The target is a BolA family transcriptional regulator from Alphaproteobacteria. Its binding site spans a helical face, the neighboring strands and nearby loops.

Target sequence: MSDKQAADRPVALAIETKLRQALHPTHLKIIDESGLHAGHAGARAGGESHFRVEIEAASFMGLSRVERQRRVHAVLASELAEPVHALSLSLTAPGERAPKP

The starting design is a 93-residue minibinder: MRRLSPEETLEMGREGFKKFKTPEELELAKDLMKLLREFAELPDGMPAKNVELLLEKIKEIYKKYKKKFDEKTVEEVIDSFLDVVEEILEIEN

The binder meets the site mainly through its third and fourth helices. All structures and outcomes here come from a computational model that predicts and scores interfaces, and none is measured.

What does D83Q, in the binder's fourth helix, do to the starting design?

This variant is far inferior by the score, so the start remains the running best. Asp83 forms a salt bridge with target Arg65, whereas with glutamine the model cannot place the binder reliably. A neutral amide is probably a poor substitute for that charge pairing.

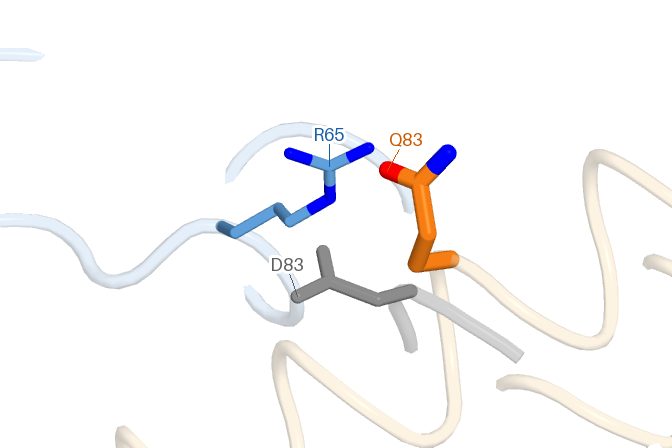
D83Q is shown near target Arg65, with the old side chain gray, the new one orange and the target blue. Each close-up shows one of several predicted models, with close polar atoms joined by dashes; a bond that most other predictions lack is treated as absent in the text.

How does K59Q, in the third helix, compare?

It is superior by the score and becomes the running best. Lys59 rests against target Arg70, bringing two positive charges together. Gln59 keeps the packing without the charge, which likely relieves repulsion.

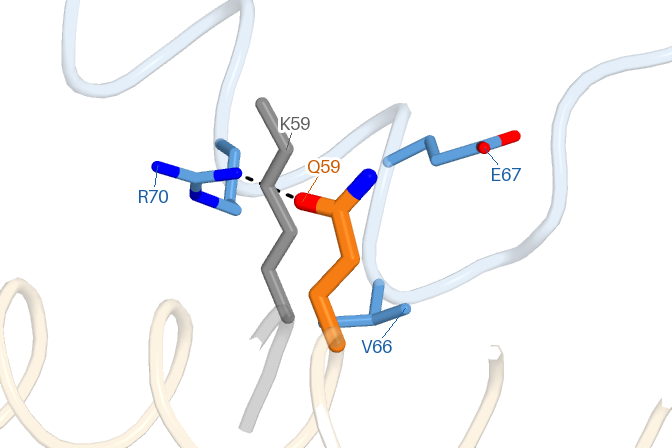
K59Q is shown with target Val66, Glu67 and Arg70.

What happens with Q59N at the same position?

The score is about level, and Gln59 stays. Both amides pack against target Arg70, suggesting that shedding the positive charge matters more here than side-chain length.

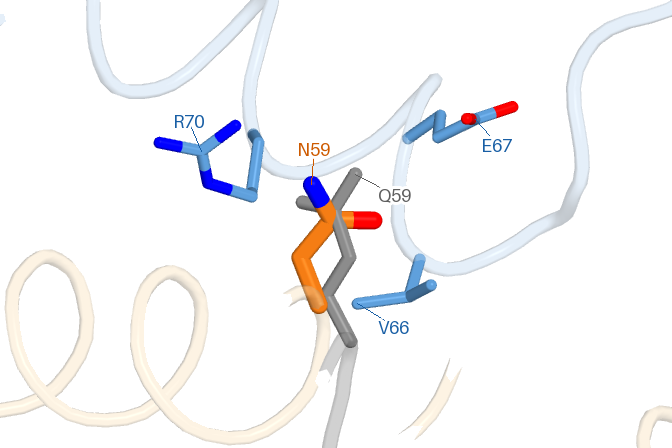
Q59N appears beside target Val66, Glu67 and Arg70.

How does the neighboring mutation I58K fare?

By the score it is far inferior, and it is dropped. Ile58 makes a hydrophobic contact with target Val66, but the lysine variant has no dependable predicted arrangement. Burying a charge against valine, near target Arg65, is plausibly costly.

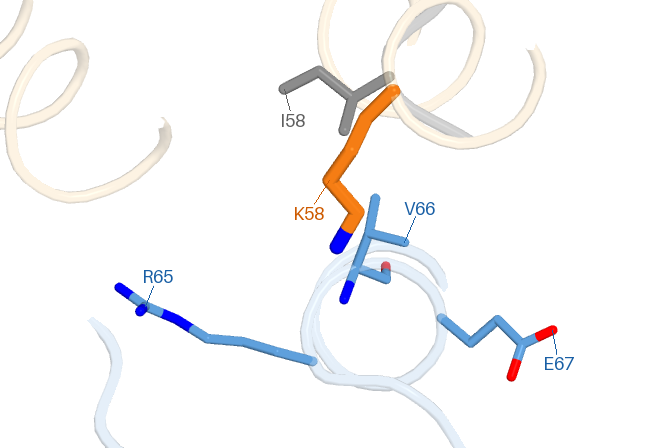
I58K is laid onto the earlier design's pose, with target Arg65, Val66 and Glu67.

What is the effect of D79H in the fourth helix?

The variant is inferior by the score, so Asp79 remains. Aspartate hydrogen-bonds through its backbone to target Arg65, while histidine both hydrogen-bonds to that arginine and lies against it. The added packing may not compensate for removing a negative charge near Arg65.

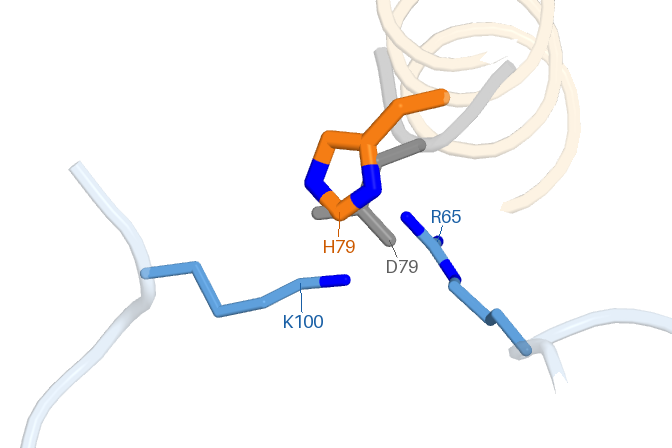
D79H is drawn with target Arg65 and Lys100.

Back in the third helix, what does I58V do?

It leaves the score essentially unchanged, and Ile58 is retained. Valine is one carbon smaller but still touches target Val66, so either branched hydrophobic side chain seems adequate.

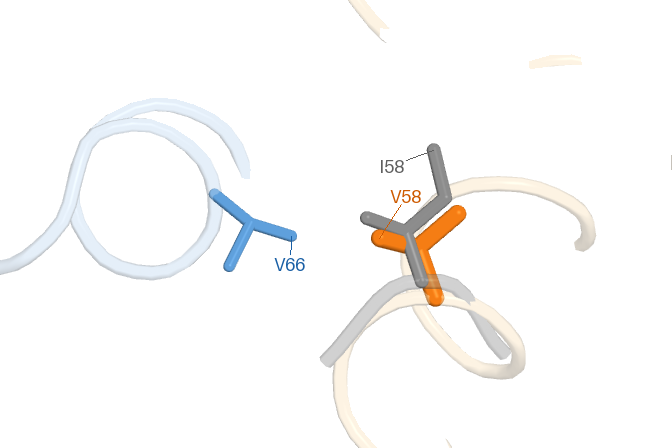
I58V is shown next to target Val66.

Where does E86L, in the fourth helix, rank?

It ranks as superior by the score and is carried forward. The binder's Glu86 forms a salt bridge with target Arg65; Leu86 instead lies against target Pro101, and binder Glu90 gains a hydrogen bond to target Ser88. Nonpolar packing may be worth more here than the salt bridge, perhaps because binder Asp83 already pairs with Arg65.

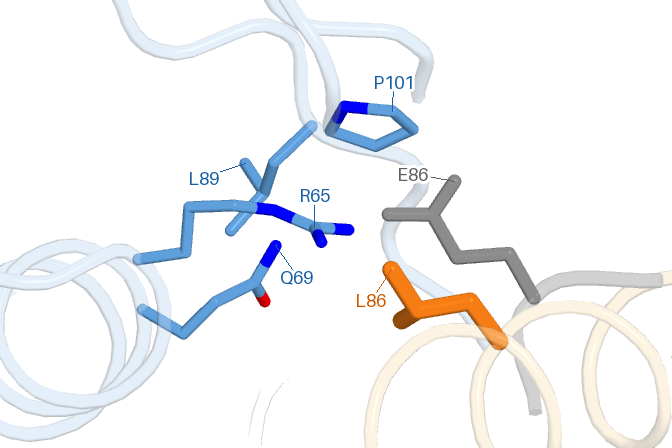
E86L appears among target Arg65, Gln69, Leu89 and Pro101.

What follows from reversing a third-helix charge with E52R?

The result is superior by the score and takes over as the running best. Glutamate contacts target His73, while arginine reaches Ala77 as well. Binder Glu56 gains a salt bridge with target Arg70, and binder Glu90 loses one with the target's own Arg52. Broader packing along the target helix, or removal of the carboxylate, could explain the gain.

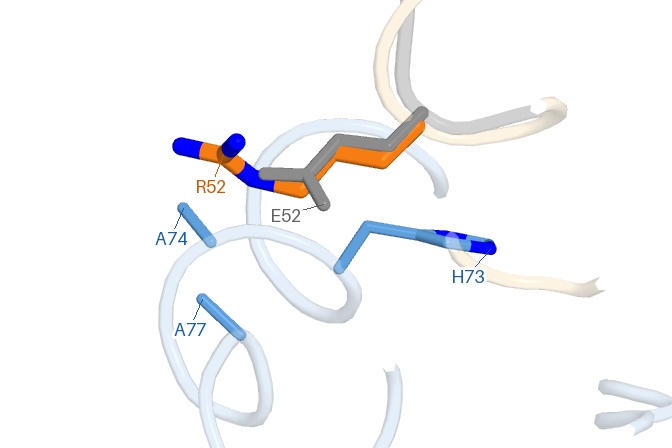
E52R is shown with target His73, Ala74 and Ala77.

How does the design respond to L89H in the fourth helix?

This variant is superior by the score, and the mutation is kept. The binder's Leu89 has no consistent target contact, whereas His89 sits against target Ala86 and hydrogen-bonds to the backbone of Leu87. Elsewhere, binder Leu82 and Leu86 gain packing with target Gln69, and target Ala86 gains contact with binder Ala48 while losing Asn93. Histidine probably helps anchor the helix to the target strand through a bond that leucine's side chain cannot make.

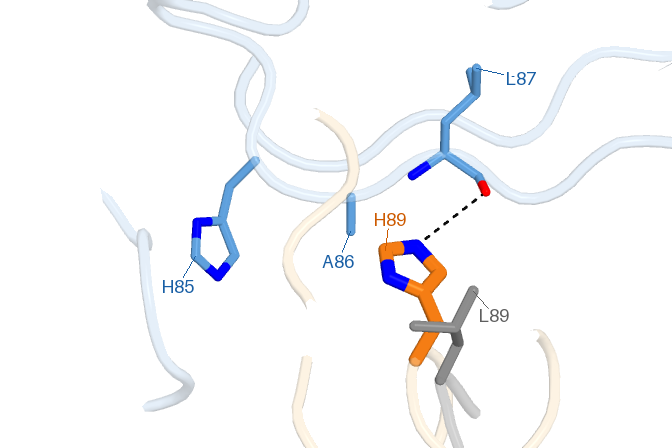
L89H is drawn beside target His85, Ala86 and Leu87.

What does K49Y do in the third helix?

It scores about the same as the running best and is not adopted. Lys49 only grazes target Leu80 and Ala81, while tyrosine packs against both. Binder Asn93, however, loses its backbone hydrogen bond to target His40, so the changes may offset each other.

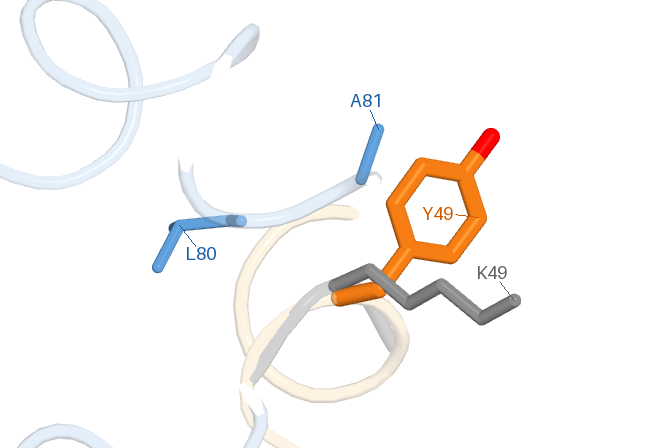
K49Y appears with target Leu80 and Ala81.

How does P47H, in the loop before that helix, compare?

The two designs are comparable by the score, and Pro47 stays. Either ring rests on target His85. Binder Ala48 and Glu56 gain packing with target His85 and Arg70, respectively, but hydrogen bonds from binder Glu90 to target Ser88 and from binder Asn93 to target His40 and His85 disappear. This looks like an even trade.

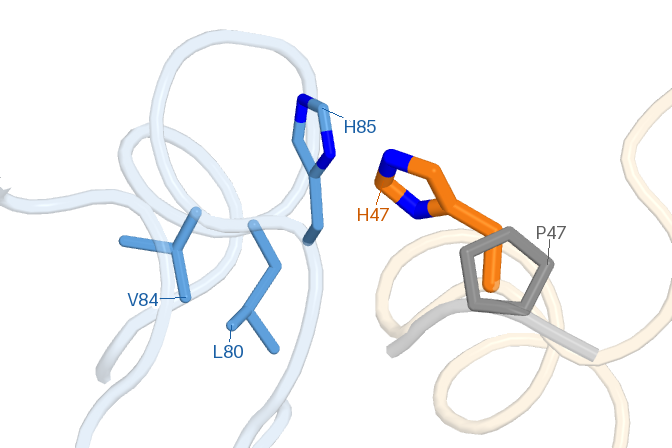
P47H is shown with target Leu80, Val84 and His85.

What about M1Y at the binder's amino terminus?

The score hardly moves, so Met1 remains. Methionine and tyrosine both lie against target His40, and the aromatic ring brings no evident advantage.

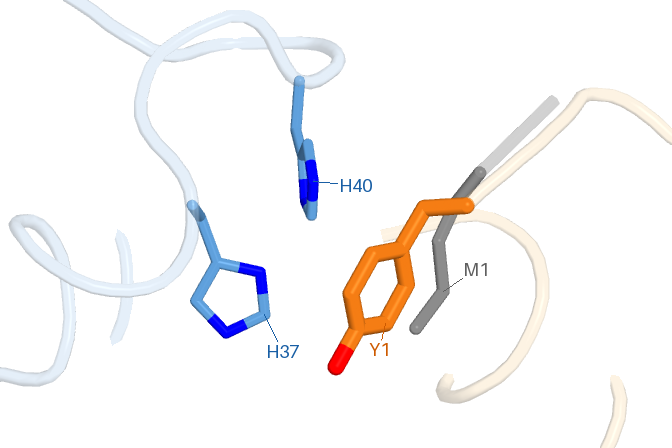
M1Y is drawn near target His37 and His40.

What comes of shortening a fourth-helix side chain with E90D?

The variant roughly ties with the running best, which keeps Glu90. Glutamate hydrogen-bonds to target Ser88, whereas aspartate finds no lasting partner, and binder Asn93 loses its backbone bond to target His40. The contacts do not explain why these losses cost so little.

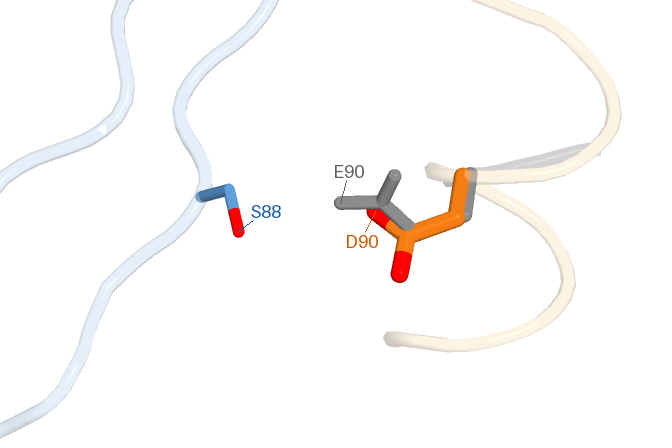
E90D appears beside target Ser88.

How does L55V, in the middle of the third helix, fare?

It is about equal by the score, and Leu55 is retained. Leucine spans target Gln69, Arg70 and His73, while valine reaches only Arg70. The contact between binder Leu86 and target Pro101 also goes, as does the bond from binder Asn93 to target His40. New contacts may compensate: binder Glu56 packs against target Arg70, and binder Gln59 hydrogen-bonds to target Glu67.

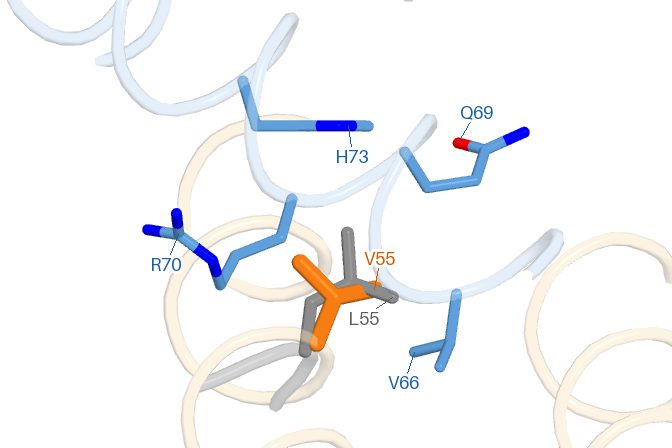
L55V is shown among target Val66, Gln69, Arg70 and His73.

What does R52L change, one helical turn away?

By the score it changes little, so the binder keeps Arg52. Leucine preserves the contacts with target His73 and Ala77 and adds Ala74. Binder Glu56 trades its salt bridge with target Arg70 for packing, while binder Lys49 and Gln59 gain contacts with target Leu80 and Glu67, respectively. Since leucine matches arginine, the advantage over glutamate probably does not require a positive charge.

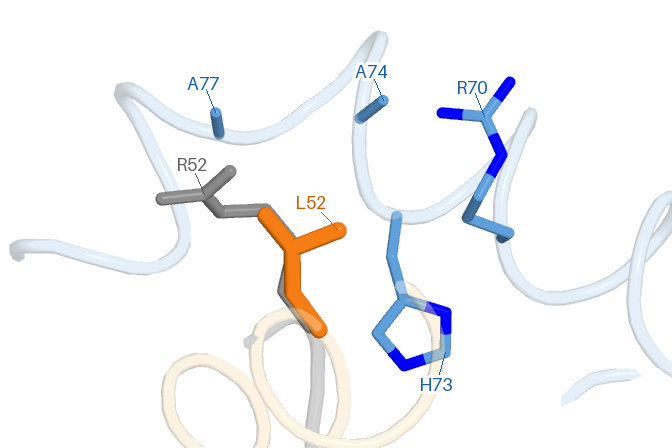
R52L is drawn with target Arg70, His73, Ala74 and Ala77.

Where does L55K, in the same helix, rank?

It is far inferior by the score and is set aside. Leu55 nestles among target Gln69, Arg70 and His73, but with lysine no convincing complex is predicted. Because valine is tolerated, the likely problem is a partly buried positive charge beside Arg70.

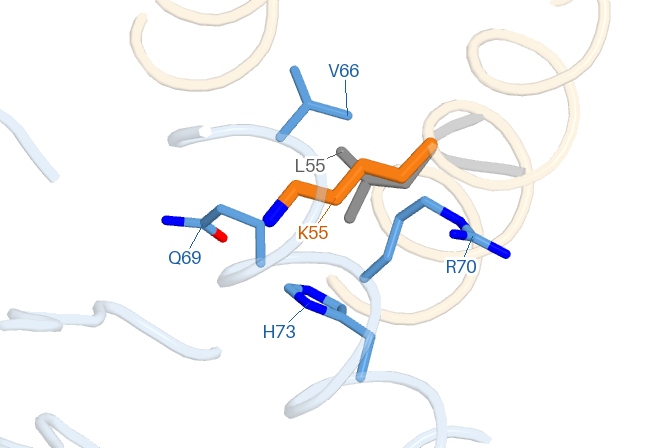
L55K is laid onto the earlier design's pose, with target Val66, Gln69, Arg70 and His73.

The best design overall carries E52R/K59Q/E86L/L89H. It is far superior to the start by the score, and its interface is predicted with confidence.

Its sequence is: MRRLSPEETLEMGREGFKKFKTPEELELAKDLMKLLREFAELPDGMPAKNVRLLLEKIQEIYKKYKKKFDEKTVEEVIDSFLDVVLEIHEIEN

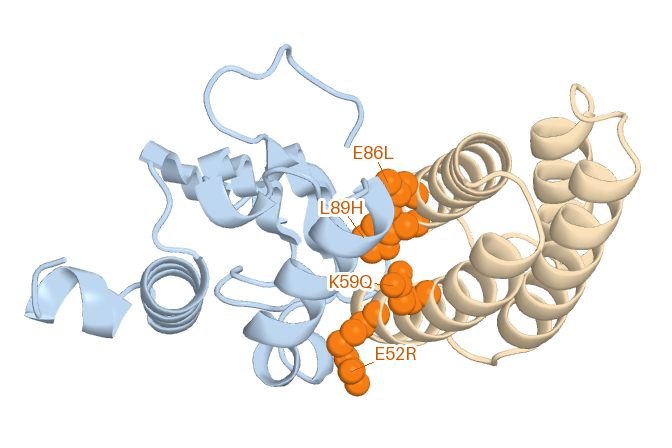
The final complex shows the target in pale blue and the binder in pale orange, with side chains that differ from the start as orange spheres.

Against this target, the predictions favor a hydrophobic center: leucine or valine at binder position 55 against target Arg70, and isoleucine or valine at 58 against target Val66. Around it, they favor aspartates at binder positions 79 and 83 for target Arg65, a neutral amide at 59 beside target Arg70, and arginine or leucine at 52 across target His73 and Ala77. Farther along the fourth helix, they prefer leucine at 86 against target Gln69 and Pro101, and histidine at 89 to hydrogen-bond with the target strand. Binder positions 1, 47, 49 and 90 each tolerate the one alternative tried. For predicted binding, the main things to avoid are lysine at 55 or 58 and loss of the charge at 83, followed by lysine at 59 and histidine at 79.